The surface this binder covers is a greasy patch edged with positive charge. Aromatic and aliphatic side chains from strands, loops and a helix make up its middle, and lysines and an arginine on a helix near the end of the chain line one side. It belongs to a nuclear transport factor 2 family protein from the Terrabacteria group. The binder was a nanobody, which met this patch mostly with its long third loop, CDR3.

The structures and outcomes described here were all computed by a structure prediction model, and none has been confirmed by experiment.

Target sequence: MNNNEELIYKLYTSFQNKDFKAIQSCYHEDATFTDHAFPNLKGKEPSAMWNMLFGNNDHVEITFDSVQADDYTGQARWIAKYPFSQTGRNVTNVIHASFEFKDGKIVKHEEDFDFNKWSRMAFGPIGFLIGWTPFFKKKIQKTADERLVKYIAKHSEYQN
Starting nanobody, the first parent sequence: EVQLVESGGGTVQPGGSLRLSCEVSGTTSIIAETGWDRQAPGKQRELVATIKRDGSTNYADSVKGRFAISRDKDKNTVYLEMNNLKPEDTAVYYCDVEPKKKEFFDLRDSWGQGTQVTVSS

Modelled complex:
Amino acid sequence: MNNNEELIYKLYTSFQNKDFKAIQSCYHEDATFTDHAFPNLKGKEPSAMWNMLFGNNDHVEITFDSVQADDYTGQARWIAKYPFSQTGRNVTNVIHASFEFKDGKIVKHEEDFDFNKWSRMAFGPIGFLIGWTPFFKKKIQKTADERLVKYIAKHSEYQN
Amino acid sequence: EVQLVESGGGTVQPGGSLRLSCEVSGTTSIIAETGWDRQAPGKQRELVATIKRDGSTNYADSVKGRFAISRDKDKNTVYLEMNNLKPEDTAVYYCDVEPKKKEFFDLRDSWGQGTQVTVSS
């Protein structure tokens, strides 16, 4: 297993252990992150997002597999299982991650998952009807960004 | 859904005092921390004060010694006593909450509508 594969293993085991300093150490200072909910994070924002999402949570279950990397790029699959607080519905989200590396750290992190399927699990039948609309996705992105801005305002370790 | 209602803002002269109130309702989660943020025109939102369930408090350096946060044990109400107010304290003040436990990807808004505090010379 090469160093970049070990780095991906470190990231996901740190997710499982909620080791936020270890998560932050996986990212390059110039890192970027993109997924359906957080389309353009950079710098300290990716590690702040993970601390915000995992912090003080007893219920999320994280598994991962299919870790592969070379000197430049990597990939993995991970699964988050959790109750969605707004509806009480259980979500099982299968996520495909892509990585680029610089100086032994993650410099680009992209995640993809079936957003419509996620919306259906989280919000039920209405989530299926609205989950593929651009309006709903933009609303999720706006809400997620507002939470992250508030989180960073309260946590100076993620401020510049 | 959590509802936060701020009140007690107003206009005062420098050196004056105000007491802000925040009523928290509609939550099924145990609240670990409640606090006040503020946003002045053209500035980013900043933390002012927090109070944890155990009563421990934290203050921004700019307000330490002048502001006091407290909680009514019998109500879901948090207060911010603001003394020796200065023009730089002019802002919209927002109450916020931090639940003891959060679910992964919780989208709920935990900020209120805000209350305006104006300190005019």

Residues were numbered straight along each chain, not by an antibody scheme. Each design was compared with the parent sequence, the best found up to that point.

The first design combined F104→P + D106→N, both in CDR3. F104 had packed against the target's L53, F54, V60 and Y82. D106 had hydrogen-bonded to S85, and its backbone had bonded to R147. If F104→P + D106→N were made, binding to the target would probably be compromised, so the parent sequence stayed. The model gave no reliable placement for either new residue. Proline lacks the aromatic ring that had filled the greasy patch, a plausible cause, but the two substitutions were not separated.

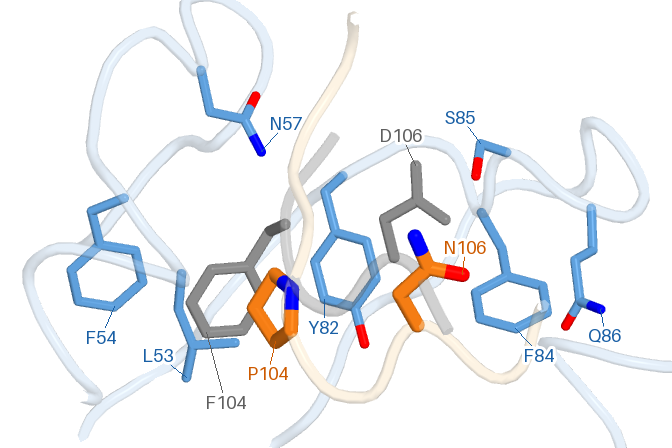
F104→P and D106→N beside the target's L53, F54, Y82 and S85, with old side chains in gray, new ones in orange and target residues in blue. In every panel, a dashed line is a polar contact in that particular model; the text follows the consensus of the predictions, so the two can differ.

Next came K102→R, also in CDR3. K102 had bonded through its backbone to the target's N56 and N57, while its positive charge sat near that of R147. Given K102→R, the variant was expected to surpass the parent sequence in binding the target, and it became the new parent. R102 kept a backbone bond to N57 and packed against R147, despite lying near the positive charges of R147 and K150. Arginine's broad, flat end group may stack on another arginine better than lysine can.

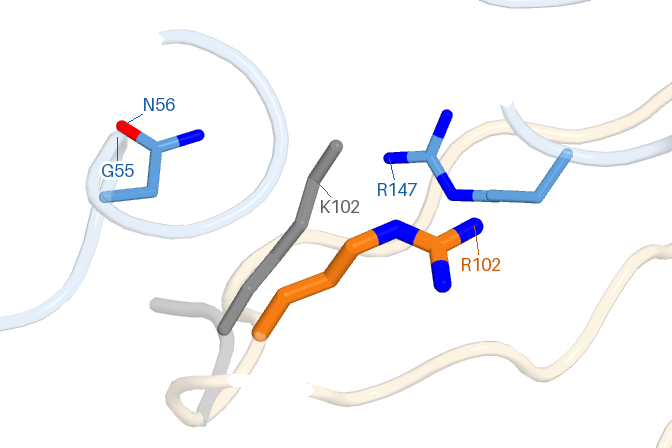
K102→R beside the target's G55, N56 and R147.

The following design joined E33→P, in CDR1, with R102→K, which restored the starting lysine. E33 had formed a salt bridge with the target's K154; R102 had made the contacts just described. So, the E33→P + R102→K variant versus the parent sequence: it was predicted to bind far weaker, and it was dropped. Neither new residue was placed with confidence. Proline cannot carry the negative charge that had faced K154, which may explain part of the loss.

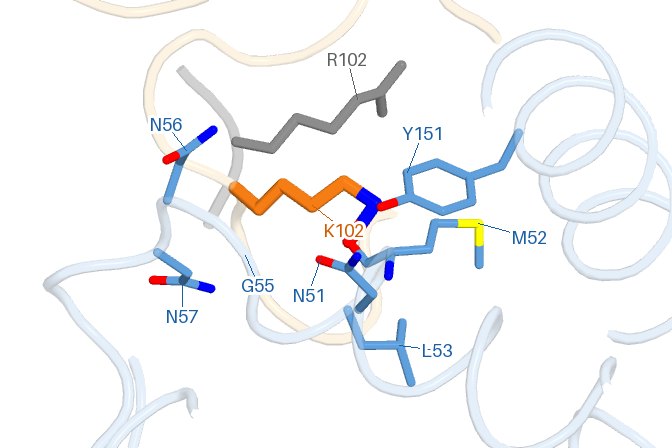
R102→K beside target residues including L53, N56, N57 and Y151.

E103→S + F104→L then changed two neighbors in CDR3. E103 had hydrogen-bonded to the target's N57 and H59 and packed on H59, P83 and S85. F104 still held L53, F54, V60 and Y82. The computed outcome of E103→S + F104→L was a complex plainly destabilized, and the parent sequence stayed. The binder shifted on the target. S103 bonded to S85 instead, L104 lost V60, and F105 lost L53 and Y82. Leucine is smaller than phenylalanine and has no ring, so it may have filled the patch less well, though the pair cannot be split.

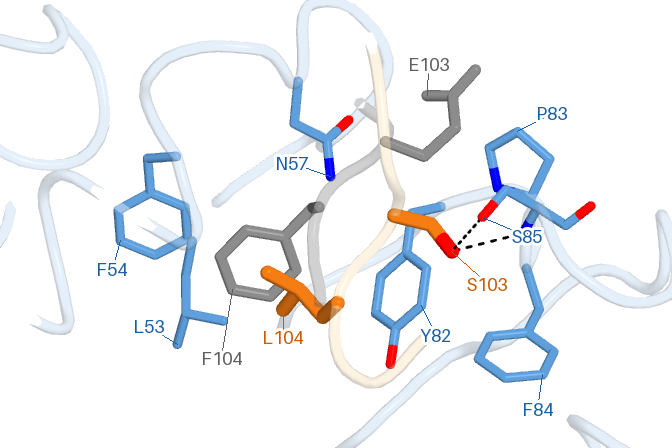
E103→S and F104→L beside the target's L53, F54, Y82 and S85.

The next design paired K101→T with R108→F in CDR3. K101 had only brushed the target's N56 and D58, and R108 had packed on Q86 alone. The K101→T + R108→F variant should bind the target more tightly than the parent sequence, by prediction, and it was carried forward. T101 still touched the target only lightly, whereas F108 packed on F84, Q86, F123, I140 and T143. An aromatic ring probably suited these largely nonpolar neighbors better than a charged arginine.

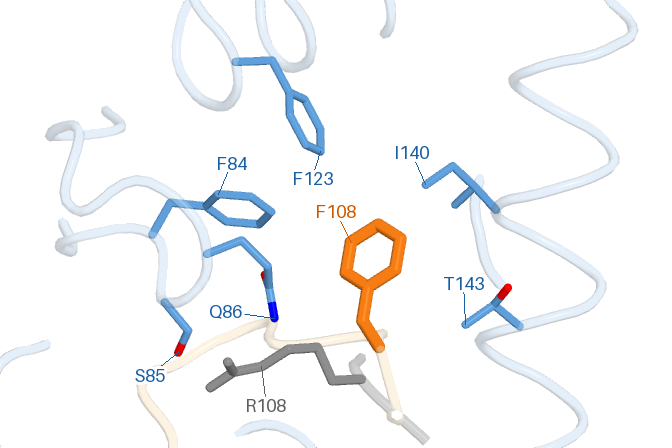
R108→F beside the target's F84, Q86, F123, I140 and T143.

Three substitutions followed together: N58→V in CDR2, and T101→K and L107→I in CDR3. N58 had no lasting contact, T101 grazed N56 and N57, and L107 packed on the target's F38 and A144. If N58→V + T101→K + L107→I were made, binding would probably be improved, and this became the parent sequence. K101 formed a salt bridge with the target's D58, I107 packed on T143, A144 and R147, and V58 lightly touched A153 and K154. The opposite charges of K101 and D58 offer one possible reason, but the gain could not be assigned to any one substitution.

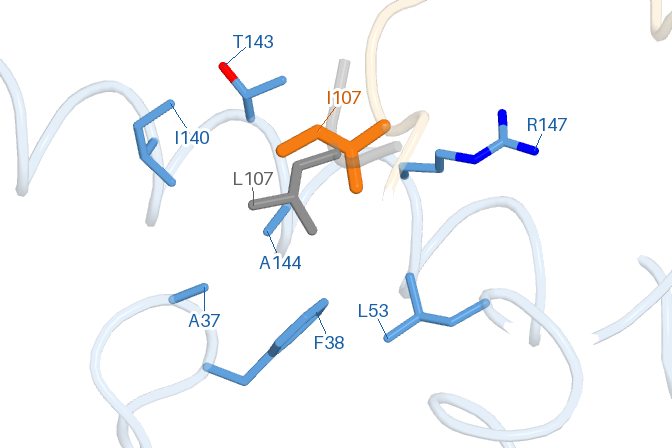
L107→I beside target residues including F38, T143, A144 and R147.

F105→W was tested alone. F105, in CDR3, had packed on the target's A37, Y82 and W118. Given F105→W, the variant was expected to surpass the parent sequence in binding the target, and it replaced it. W105 kept those contacts, added L53 and I140, and gained a backbone-to-backbone bond with L53. K101 lost its salt bridge with D58 along the way. The larger aromatic surface of tryptophan probably suited this greasy pocket.

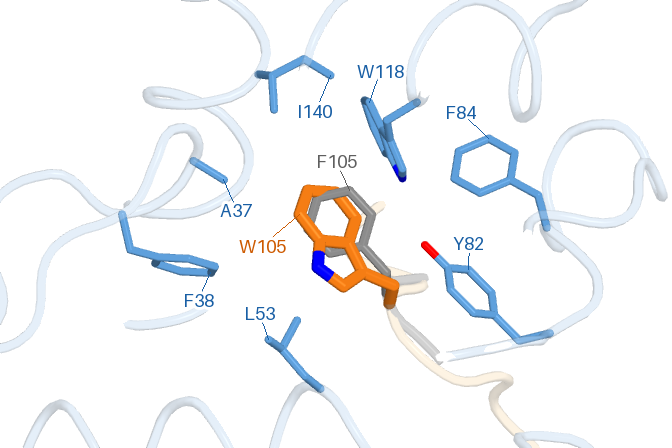
F105→W beside target residues including A37, L53, Y82, W118 and I140.

K100→Y came next, in CDR3. K100 had touched the target only through a backbone hydrogen bond to N56. So, the K100→Y variant versus the parent sequence: it was predicted to bind weaker, and it was set aside. Y100 kept the same backbone bond. Elsewhere, the binder's Q44 lost its contacts with the target's D145 and E146, but nothing at position 100 itself explains the drop.

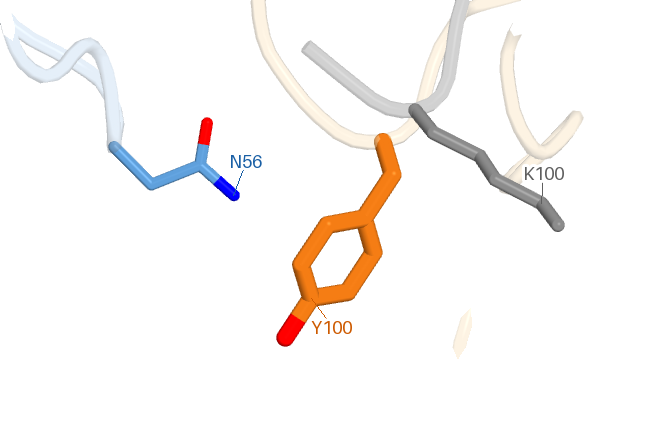
K100→Y beside the target's N56.

R102→D reversed the charge at a single CDR3 position. R102 had bonded to N56 through its backbone and packed on the target's R147, positive charge near positive charge. On paper, an aspartate might have paired with R147. The computed outcome of R102→D was a strongly destabilized complex, and the parent sequence stayed. The model found no dependable position for D102, so the contacts cannot show why. Aspartate is also much shorter than arginine, and may have been unable to replace its packing.

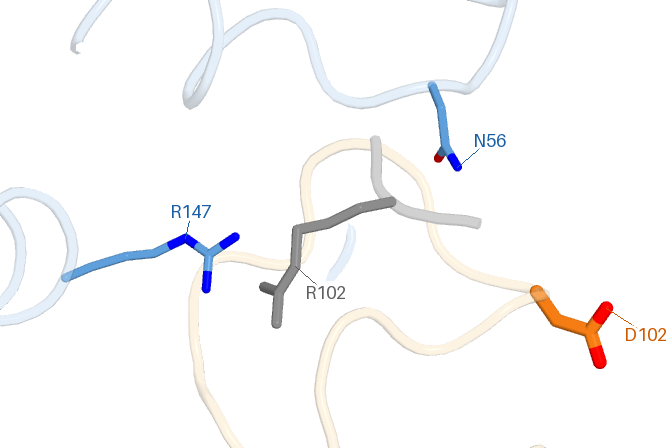
R102→D, laid onto the earlier design's pose, beside the target's N56 and R147.

The next design combined E33→Y with F108→I. E33 had its salt bridge with the target's K154, and F108 packed on F84, Q86, I140 and T143. The E33→Y + F108→I variant should bind the target far less tightly than the parent sequence, according to the model, and it was not kept. Y33 packed on K154 without a salt bridge, while I108 lost F84 and I140 and picked up F123. Losing a negative charge opposite a lysine is a likely contributor, but the smaller I108 may have mattered too.

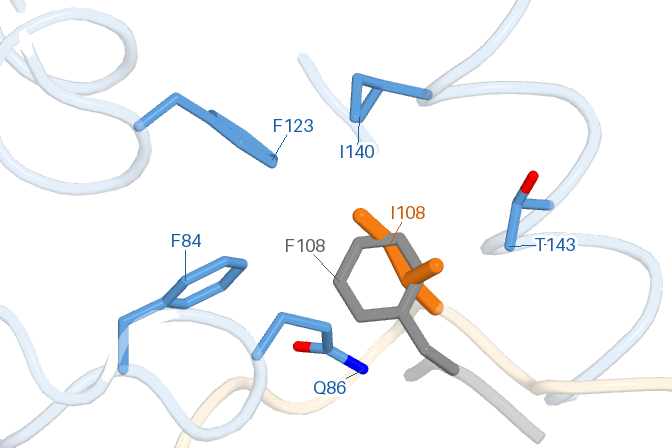
F108→I beside the target's F84, Q86, F123, I140 and T143.

E33→Y returned, this time with T50→Q in CDR2. Both E33 and T50 had contacted the target's K154, the first by salt bridge and the second by packing. If E33→Y + T50→Q were made, binding would probably be badly compromised, and the parent sequence stayed. Y33 again packed on K154 without pairing charges, Q50 hardly reached it, and the binder's K52 lost a bond to its backbone. The missing negative charge again fits the result.

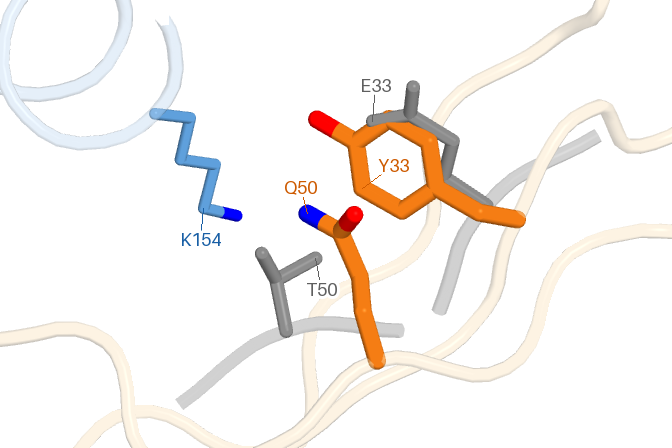
E33→Y and T50→Q beside the target's K154.

E33→R + R53→S tried a positive charge at position 33. E33 had paired with the target's K154, and R53, in CDR2, had only skimmed N56. Given E33→R + R53→S, the variant was expected to fall far short of the parent sequence in binding the target, and it was discarded. R33 made only slight contact with K154 and H155, and S53 made no lasting contact. The binder's D96 picked up a salt bridge with K154, yet the prediction remained poor. Like charges at R33 and K154 probably repelled each other.

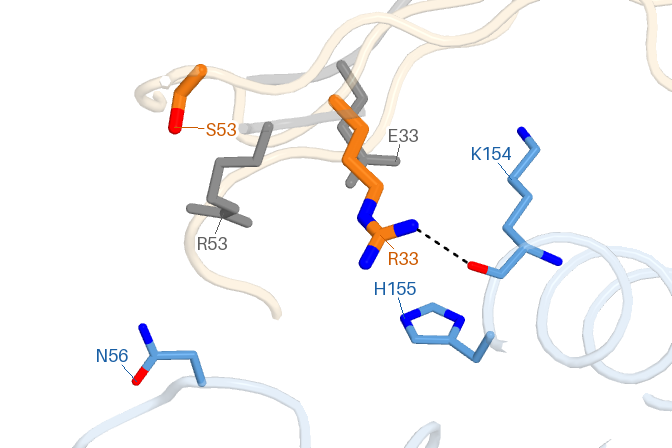
E33→R and R53→S beside the target's N56, K154 and H155.

D96→S + D106→T removed two acids from CDR3. D96 had formed a salt bridge with the target's K150, and D106 had hydrogen-bonded to and packed on S85. So, the D96→S + D106→T variant versus the parent sequence: it was predicted to bind far weaker, and the parent was retained. Neither new residue settled into a trustworthy position. The loss of two negative charges beside a basic surface may have contributed, but the pair left open which one mattered.

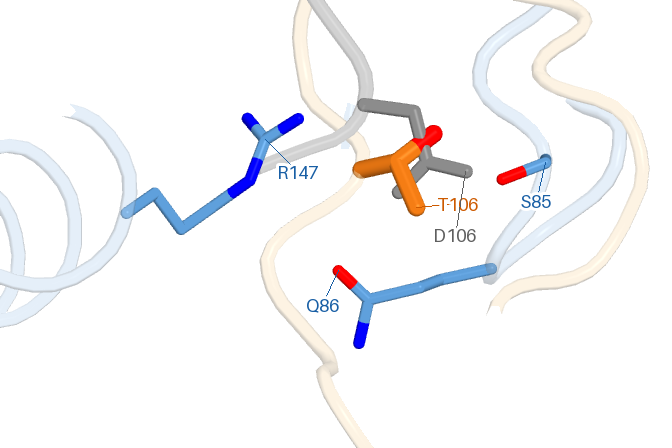
D106→T beside the target's S85, Q86 and R147.

W105→F + I107→L + F108→R put three starting residues back into CDR3. W105 had packed on the target's A37, L53, Y82, W118 and I140, I107 on T143, A144 and R147, and F108 on F84, Q86, I140 and T143. The computed outcome of the triple substitution was a severely destabilized complex, and the parent sequence stayed. F105 lost L53 and I140, L107 kept only A144, and R108 kept only Q86. The lost nonpolar packing is a reasonable explanation for the combined effect.

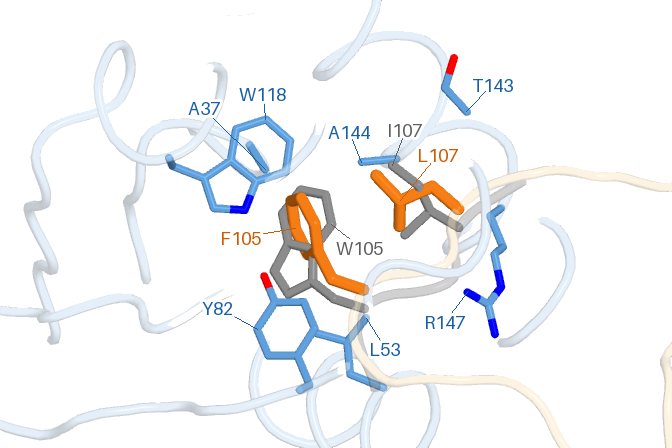
W105→F and I107→L beside the target's A37, L53, Y82, W118, T143, A144 and R147.

I30→K, in CDR1, was then paired with D96→A. I30 had no lasting contact with the target, and D96 still had its salt bridge with K150. The I30→K + D96→A variant should bind the target more tightly than the parent sequence, by prediction, and it became the new parent. K30 still made no steady contact, and A96 only grazed K150. The binder's D37 now packed on K150, but the contacts do not really explain a gain that came with the loss of a salt bridge.

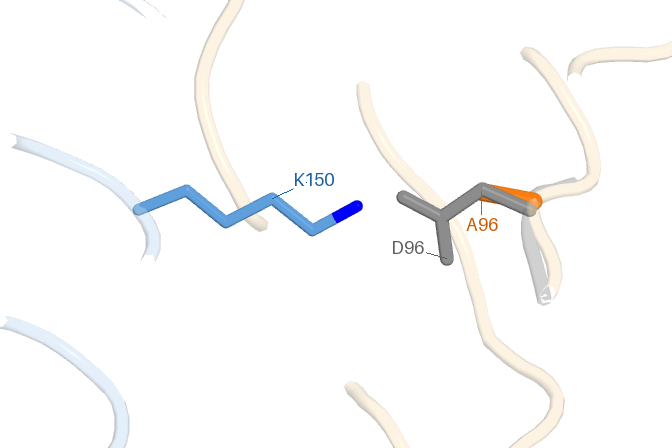
D96→A beside the target's K150.

K101→S was a single substitution in CDR3. K101 had packed on the target's N56 and N57. If K101→S were made, binding would probably be left about the same, so the parent sequence was kept. S101 made only faint contact with both asparagines, and the neighboring E103 stopped packing on N57. The lysine side chain was apparently contributing little here.

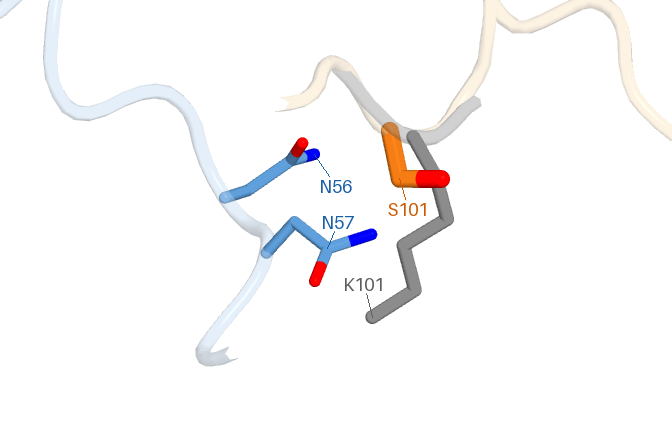
K101→S beside the target's N56 and N57.

I107→Y + F108→Y placed two tyrosines side by side. I107 had packed on the target's T143 and A144, and F108 on F84, Q86 and T143. Given I107→Y + F108→Y, the variant was expected to fall far short of the parent sequence in binding the target, and it was rejected. Y107 kept its contacts and added I140, but Y108 kept only Q86. K101 regained its salt bridge with D58, without rescuing the prediction. Tyrosine's polar hydroxyl may have suited the nonpolar surroundings of position 108 poorly.

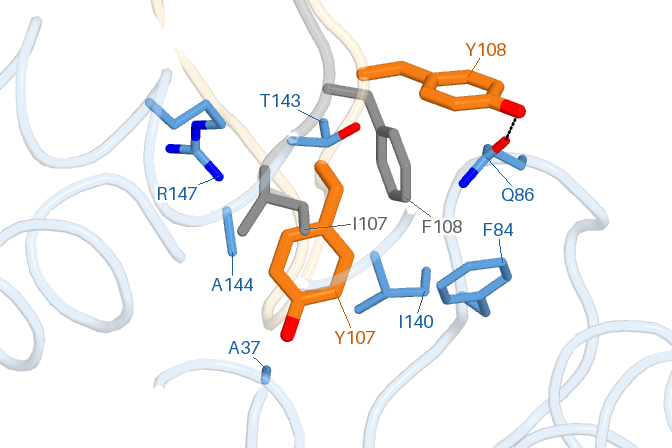
I107→Y and F108→Y beside target residues including F84, Q86, I140, T143 and A144.

T50→Y + D109→Y introduced tyrosines in CDR2 and CDR3. T50 had packed on the target's K154, and D109 had formed salt bridges with R147 and K150. So, the T50→Y + D109→Y variant versus the parent sequence: it was predicted to bind weaker, and the parent stayed. Y50 hydrogen-bonded to K150 and packed on K150 and K154; Y109 bonded to R147 and packed on both R147 and K150. These new contacts may not have made up for the negative charge lost at position 109.

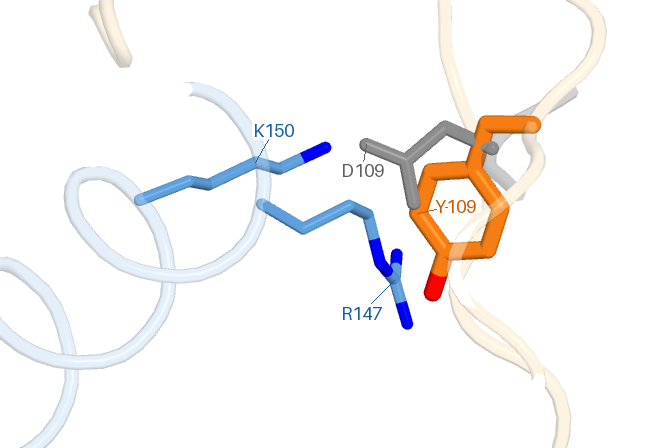
D109→Y beside the target's R147 and K150.

The best design overall was therefore the one that had gained I30→K + D96→A, and it was predicted to bind far better than the starting nanobody. It also carried N58→V, K102→R, F105→W, L107→I and R108→F.

Final nanobody: EVQLVESGGGTVQPGGSLRLSCEVSGTTSKIAETGWDRQAPGKQRELVATIKRDGSTVYADSVKGRFAISRDKDKNTVYLEMNNLKPEDTAVYYCAVEPKKREFWDIFDSWGQGTQVTVSS

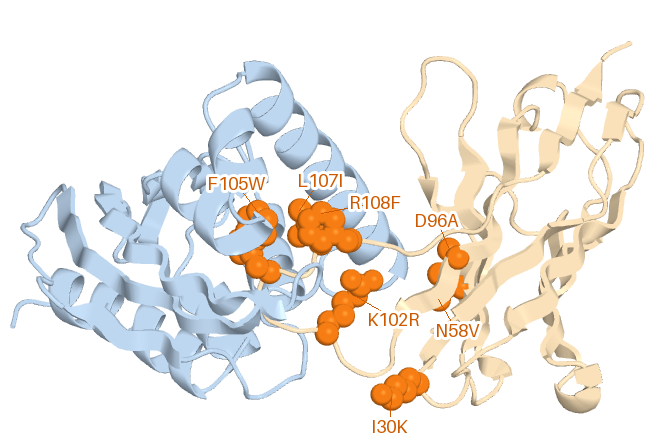
The whole final complex, with the target in pale blue, the binder in pale orange, and the side chains that differ from the start as orange spheres.

For this target, the predictions favor a CDR3 that fills the greasy patch with large nonpolar side chains. Position 105 gives the clearest case, since tryptophan beat phenylalanine when tested alone. Phenylalanine looks best at 108, where arginine, isoleucine and tyrosine all appeared in weaker designs, and at 104, where proline and leucine did. Those alternatives always came with other substitutions, as did the evidence for isoleucine at 107, so these preferences are less certain.

Around the edge, the predictions favor acids facing the target's basic residues. Glutamate at 33, opposite K154, has the most consistent support: proline, tyrosine and arginine there all belonged to much weaker designs, though never alone. Aspartate at 109, near R147 and K150, and at 106, beside S85, also seem worth keeping. Not every acid is needed, because D96 was lost in a design that improved.

Charge matching is not the whole story. At 102, beside R147, arginine was favored over lysine, and aspartate was strongly disfavored. Position 101 appears tolerant, while lysine at 100 is better left alone, for reasons the contacts do not reveal. What to avoid, on these predictions, is shrinking or adding polarity to the central aromatic side chains, and removing the acid that faces K154.